Engineer: The target is a CN hydrolase domain-containing protein from a Candidatus Bathyarchaeota archaeon.

Target sequence: MRVSLIHLKTRDSLEEIFKAVHERIREAAEQKPNFVALPEYFSVPGFIEKYSSVMEIFESTYDPTVKFLMEVSAELPDIYIVGGTLIERDRNAFFNTCTVWKDAELLGAYRKRNLVNVEVKMGLSRGDRPAVFPTEFGKIGLLICADIFDAEAVKQTVDLGAEVIFLPVASLSTHPDVKGHPLSEKIASENGVYIAKIGNVRSGARGGRSAVIAPWGVIGEAPLTPTDFVLTVDLDMQRLKAYRKGISGGFSTPR

Starting nanobody sequence: EVKLVESGGGLVQPGGSLRLSCAASGGTFSSYVYGWYRQTPGKQRDLVADINVVGFTYYGDSVKGRFTISRDNTKNTVYLQMNSLKPEDTAVYYCARLTLTISSRKLEPYNYWGQGTQVTVSS

Predicted starting complex, target first:
Amino acid sequence: MRVSLIHLKTRDSLEEIFKAVHERIREAAEQKPNFVALPEYFSVPGFIEKYSSVMEIFESTYDPTVKFLMEVSAELPDIYIVGGTLIERDRNAFFNTCTVWKDAELLGAYRKRNLVNVEVKMGLSRGDRPAVFPTEFGKIGLLICADIFDAEAVKQTVDLGAEVIFLPVASLSTHPDVKGHPLSEKIASENGVYIAKIGNVRSGARGGRSAVIAPWGVIGEAPLTPTDFVLTVDLDMQRLKAYRKGISGGFSTPR
Amino acid sequence: EVKLVESGGGLVQPGGSLRLSCAASGGTFSSYVYGWYRQTPGKQRDLVADINVVGFTYYGDSVKGRFTISRDNTKNTVYLQMNSLKPEDTAVYYCARLTLTISSRKLEPYNYWGQGTQVTVSS
Repeated sequence: MRVSLIHLKTRDSLEEIFKAVHERIREAAEQKPNFVALPEYFSVPGFIEKYSSVMEIFESTYDPTVKFLMEVSAELPDIYIVGGTLIERDRNAFFNTCTVWKDAELLGAYRKRNLVNVEVKMGLSRGDRPAVFPTEFGKIGLLICADIFDAEAVKQTVDLGAEVIFLPVASLSTHPDVKGHPLSEKIASENGVYIAKIGNVRSGARGGRSAVIAPWGVIGEAPLTPTDFVLTVDLDMQRLKAYRKGISGGFSTPR
Repeated sequence: EVKLVESGGGLVQPGGSLRLSCAASGGTFSSYVYGWYRQTPGKQRDLVADINVVGFTYYGDSVKGRFTISRDNTKNTVYLQMNSLKPEDTAVYYCARLTLTISSRKLEPYNYWGQGTQVTVSS
């Protein structure tokens, strides 16, 4: 399985965002990935802290983001697009939602379950169920940002058979756990899963680095510089299956 | 704000053909998904066909194989070619701008409805 993670610099307009993302996706396509993945709120200019209401974000970004993802998915036949996240409206409720696309078709979605303070204040609602999707390359699971700290959300995703967890994140200037990937490494090693963390970068922000974490450690990571970056990594699914057999045996054999 | 105007309706015999047009003005036509709906008196509007931004089409079961939806982004127009018309196709036909509803994975109308164009199929 080959994954390309689109690590993004923040921008102030949808036009700048879509132009930059499209250029990086074309770059990624040259590596012939099976999956291309985008960050949390990738199509929200200046992130959600710029806005006074969730309705303002939805009205300005939803249809353009769906259009963009559908078009990109059509341009990249046979490639799965993990669409980062967008603000979804369902009746009177709003969600932080990750979409999965193939051949211009929406295959499924996941609603963030563990909201951060700014999301609660803006009136976002929590999702209520896990999302795991079978593909010809393996089972993929979705979690969004703070969901990784929810042991029950992680367990449900793993129990449904996820082999690779896509984890869109947003680089907030105050995110406290951006010193490497210690929780992701623990989850990956304990559960025998890859974690594909797709982040962005802001001027003056630390962390939100895109990375691929295998059960045996970090196997790819975007640079710390405030630049766009295409991180393409081959996931050894045969090695993952062998690793899982080892942990399901339930022993450590001392020497 | 996008404004949609339907035209091309009329009276036709069973087995005949009509081509409906939906002209859009205001806003960015190519950015949106469009569909045709039809309504008989006292009933809900039913989806006839839709076409997304990349040209993929969907048809209701009763019109599949007989109707063809298309779009011309240079003319800001959506078309419905209706062939092999039946008396059951008699309705007012409406054009609508659609949005994708993620939970249902379906295209649904969220704009206002104009006056429509009458199609009458009678022997």

Analyst: The structures, and the binding outcomes drawn from them, are computed rather than measured.

Engineer: Numbering sequentially along each chain, what do the binder changes N52Q, I102V and S103T do to binding?

Analyst: Predicted binding becomes much weaker. Originally, binder N52 rests against target M70, binder I102 against target Y62, E88, T97 and L106, and binder S103 grazes the surface. The mutant cannot be placed reliably. Shortening I102 may cost hydrophobic packing, but no change is isolated.

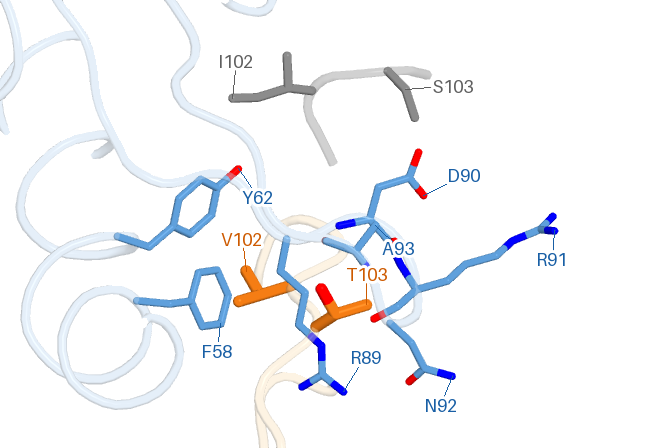
I102V and S103T overlaid on the earlier pose near target Y62, R89 and D90, with old side chains gray, new ones orange and target residues blue. These views use one predicted model apiece and draw its polar contacts as dashes; some don't hold up in repeat predictions, and the text doesn't count them.

Engineer: Would V53I raise or lower binding relative to the parent sequence?

Analyst: It is expected to lower it. Binder V53 lies against K67 and M70 on a target helix, while the isoleucine mutant has no dependable pose. The extra methylene may fit awkwardly there.

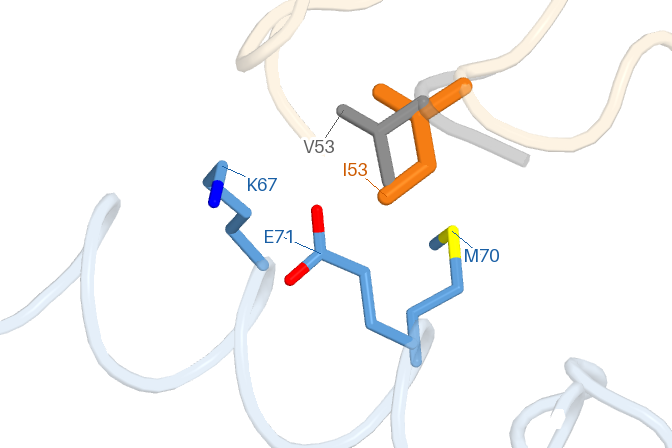
V53I beside target K67, M70 and E71.

Engineer: Is S103V positive, negative or null for affinity?

Analyst: Strongly negative, by prediction. Binder S103 only brushes target E88, D90 and R111, and the mutant's placement is uncertain, so contacts explain little. A branched side chain, as with the earlier threonine, may suit this loop position poorly.

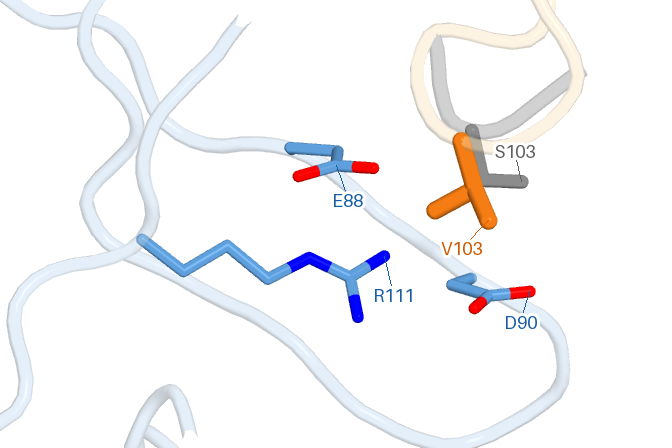
S103V near target E88, D90 and R111.

Engineer: What consequence do N52G and V54N have?

Analyst: Modelled binding weakens, with no trustworthy pose. In the parent sequence both residues touch target M70, and binder V54 also meets target E71. Removing one side chain and making the other polar could leave the methionine less well covered.

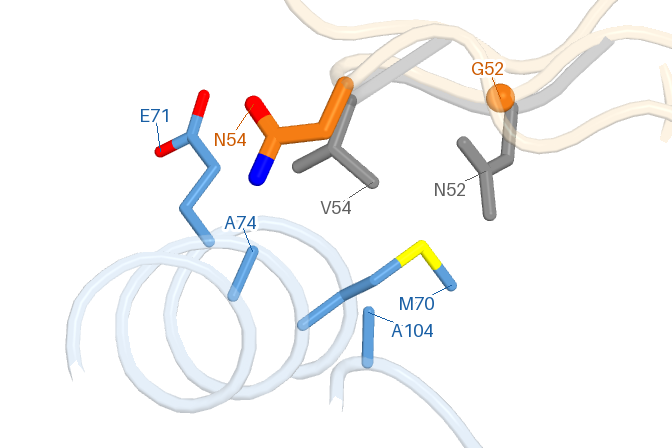
V54N and N52G overlaid on the earlier pose near target M70, E71 and A74.

Engineer: Would V54T with I102R raise or lower binding?

Analyst: Lower it sharply, the predictions say, leaving the pose unresolved. Binder V54 meets target M70, and binder I102 meets target Y62 and L106. A hydroxyl and a charge plausibly suit these greasy neighbours poorly, though their effects cannot be separated.

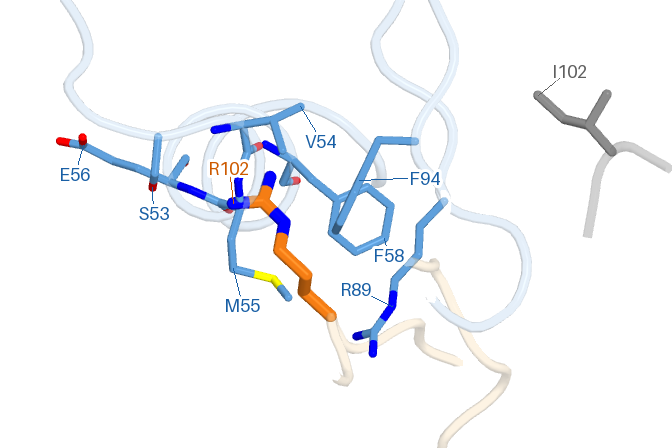
I102R overlaid on the earlier pose near target M55, F58, R89 and F94.

Engineer: How do V53N and V54M rate for affinity?

Analyst: Negative, as computed. The binder's two valines cover target K67, M70 and E71, and their replacements yield no reliable arrangement. Compact nonpolar side chains may fit this helix better.

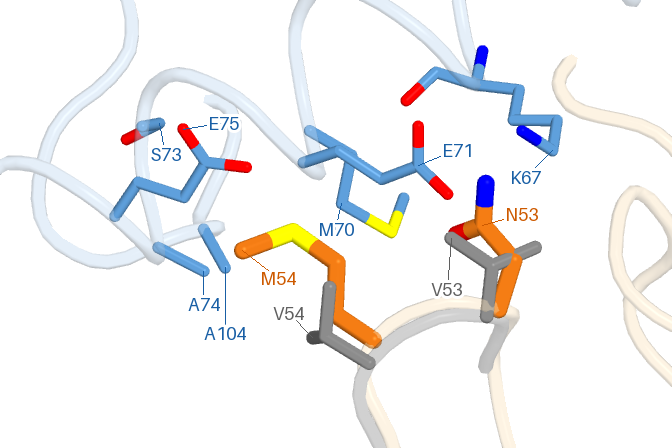
V54M and V53N beside target K67, M70, E71 and A74.

Engineer: What happens to binding with F56R, L100F and Y110D?

Analyst: Predicted binding becomes much stronger, and this mutant becomes the parent sequence. Binder F56 leaned on target A104, whereas arginine forms salt bridges with target D103 and E105 and hydrogen bonds to the D103 backbone. Binder F100 keeps leucine's backbone hydrogen bond to target Y62 and its packing against V66, W101 and L106, and adds target M70.

Charge pairing and fuller hydrophobic packing may both help. Binder D110 trades a hydrogen bond to target D63 for a nearby like charge, so it may simply be carried along.

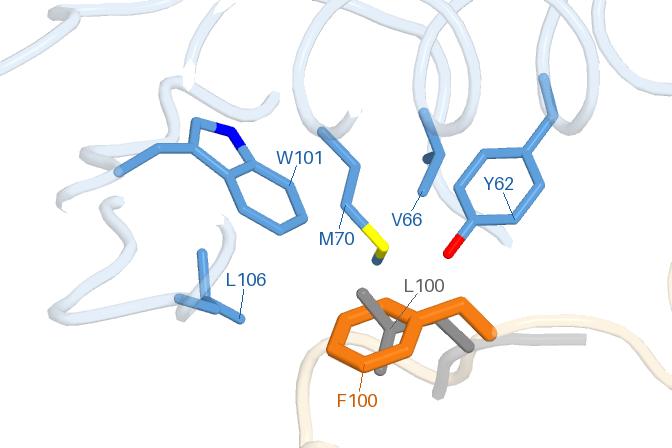
L100F among target Y62, V66, M70, W101 and L106.

Engineer: Would V53W, R56W and R105G raise or lower binding from there?

Analyst: They are expected to lower it greatly. Binder W53 adds contact with target V66, but binder W56 gives up both salt bridges to rest on target A104. Binder R105 hydrogen bonded to the backbone of target L106 and L107, while glycine hardly reaches L106. Losing those polar contacts plausibly hurts, though tryptophan's bulk could too.

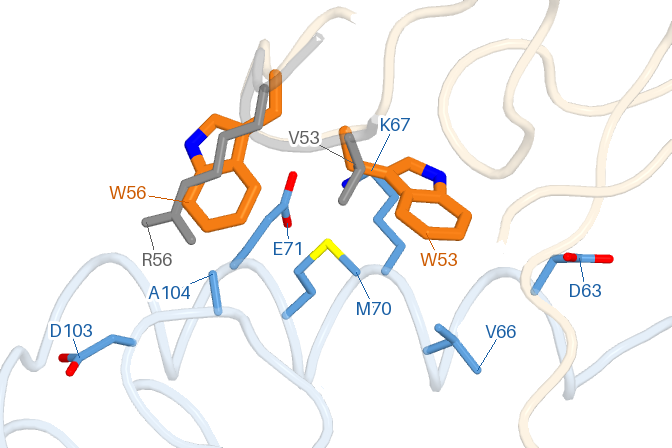
V53W and R56W near target V66, K67, M70, D103 and A104.

Engineer: Are V53G and F100Y positive, negative or null together?

Analyst: Strongly negative for predicted affinity. Binder G53 lets go of target K67 and M70, neighbouring V54 loses its helix contacts, and binder Y100 loses target W101. New contacts elsewhere, including binder R97 with target E59, suggest that the binder shifts.

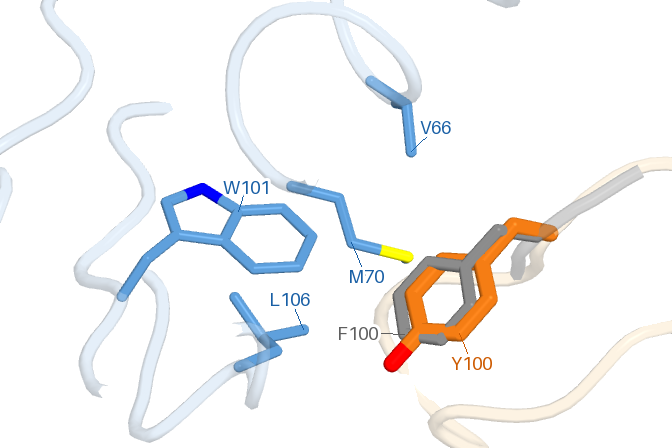
F100Y beside target V66, M70, W101 and L106.

Engineer: What consequence do S31P and V33G have?

Analyst: Computed binding strengthens, and both changes enter the parent sequence. Binder S31 only skimmed target K67, while proline sits against both D63 and K67, which may explain the gain. Binder position 33 has no persistent contact either way, though it could act indirectly. Elsewhere, binder I102 picks up target T97, and binder R56 loses its salt bridge to target E105.

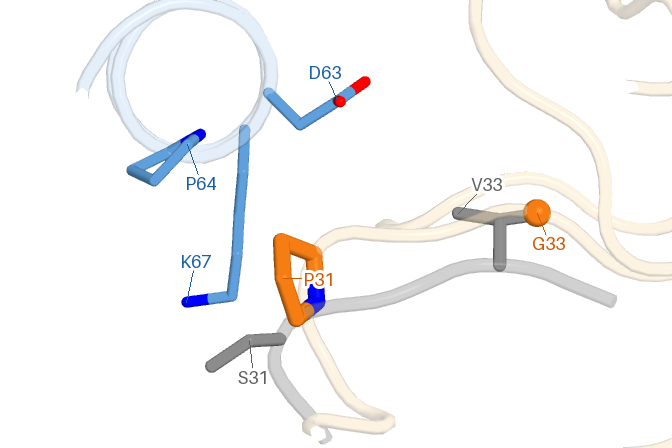
S31P and V33G with target D63, P64 and K67.

Engineer: Would P31D raise or lower binding?

Analyst: Raise it, by prediction, so D31 joins the parent sequence. Its packing moves from target D63 and K67 to P64 and K67, and it forms a salt bridge with that lysine. Binder S30 also gains a hydrogen bond to target K67. An acidic residue seems well suited beside this positive charge.

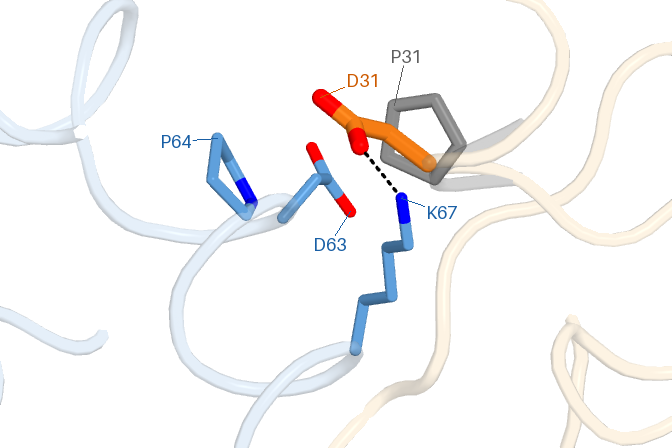
P31D beside target D63, P64 and K67.

Engineer: How does D31E rate for affinity?

Analyst: Roughly null, as modelled, and the parent sequence keeps D31. The longer glutamate still touches target P64 but loses the packing and salt bridge with target K67. That bridge therefore seems dispensable, and the P64 contact or general charge attraction may matter more.

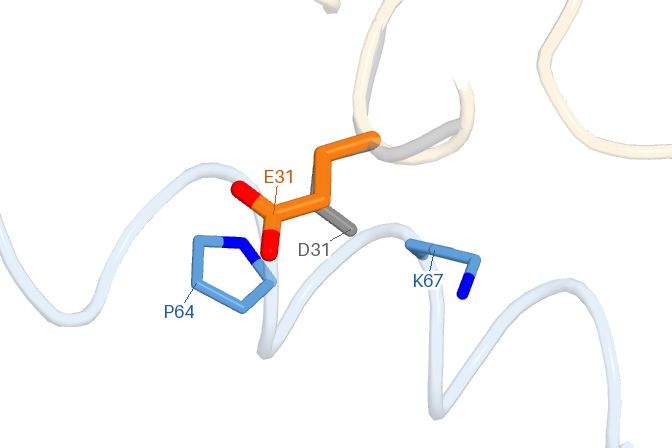
D31E beside target P64 and K67.

Engineer: What do V53W and R105E do to binding?

Analyst: Predicted binding becomes much weaker. Binder W53 again adds target V66. Binder E105 stays against target L106 but cannot donate arginine's hydrogen bond to the L107 backbone, and binder S30 loses its bond to target K67. Both W53 mutants also replace R105, so the blame cannot be divided.

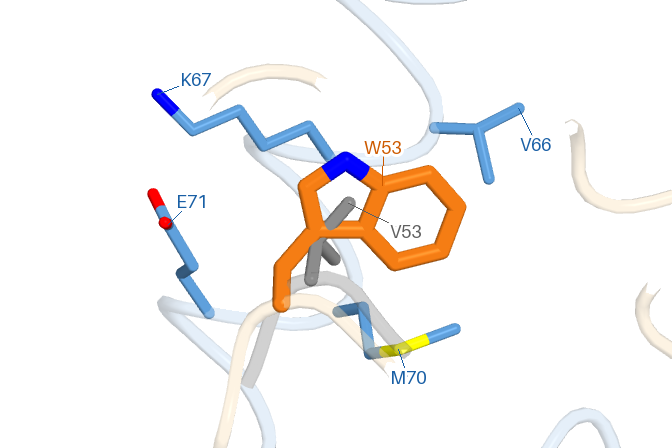
V53W against target V66, K67, M70 and E71.

Engineer: Would F100Y alone raise or lower binding?

Analyst: Neither: expected binding is about the same, and F100 stays. Tyrosine keeps the backbone bond to target Y62 and the packing against target V66, M70, W101 and L106. This points to V53G as the likelier problem in the earlier pair, although the parent sequence differed.

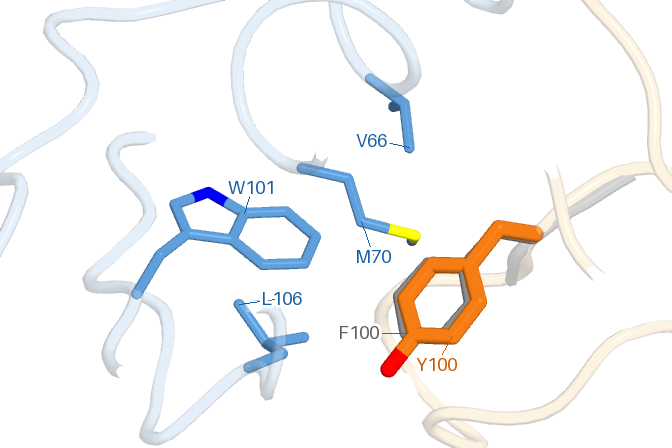
F100Y among target V66, M70, W101 and L106.

Engineer: Are F100H and I102L positive, negative or null?

Analyst: Negative, by prediction. Binder H100 keeps the backbone bond but loses target W101 and L106, binder L102 loses target L86 and T97, and binder R105 slips off target L106. A smaller, more polar ring and a differently branched side chain probably fill this surface less completely.

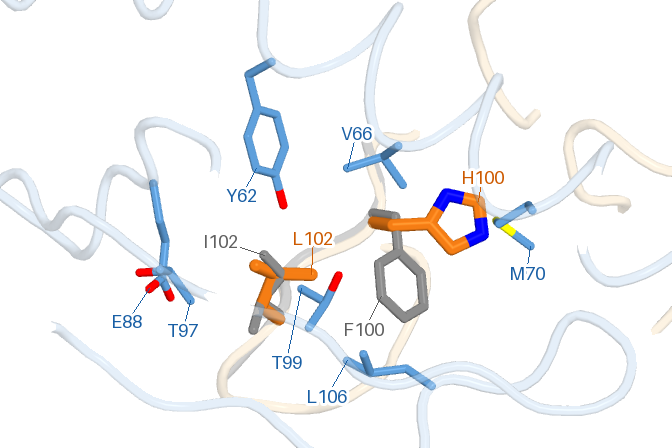
I102L and F100H near target Y62, V66, M70, T97 and L106.

Engineer: Which design is best overall?

Analyst: The one carrying S31D, V33G, F56R, L100F and Y110D relative to the start. It is predicted to bind far better, with a confidently modelled interface.

Final sequence: EVKLVESGGGLVQPGGSLRLSCAASGGTFSDYGYGWYRQTPGKQRDLVADINVVGRTYYGDSVKGRFTISRDNTKNTVYLQMNSLKPEDTAVYYCARLTFTISSRKLEPDNYWGQGTQVTVSS

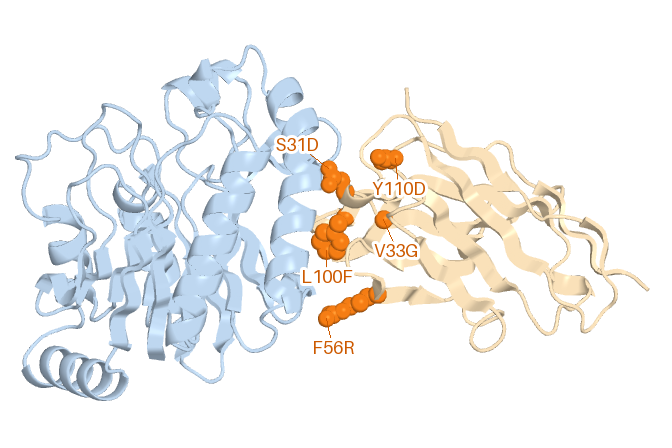
The whole final complex, with the target pale blue, the binder pale orange and side chains differing from the start as orange spheres.

Engineer: What does this target want from a binder?

Analyst: The predictions favor a hydrophobic core spanning the target's helix and strands. That means phenylalanine or tyrosine at binder 100 against target V66, M70, W101 and L106, isoleucine at binder 102 against target Y62, L86 and L106, and valines at binder 53 and 54 over target M70.

Around it, they favor an acidic residue at binder 31 near target P64 and K67, arginine at binder 56 by target D103, arginine at binder 105 reaching the target L107 backbone, and serine at binder 103.

They disfavor isoleucine at binder 53 and valine at 103. On the less certain evidence of combined changes, they also disfavor glycine or tryptophan at 53, polar replacements in the core, and giving up either arginine.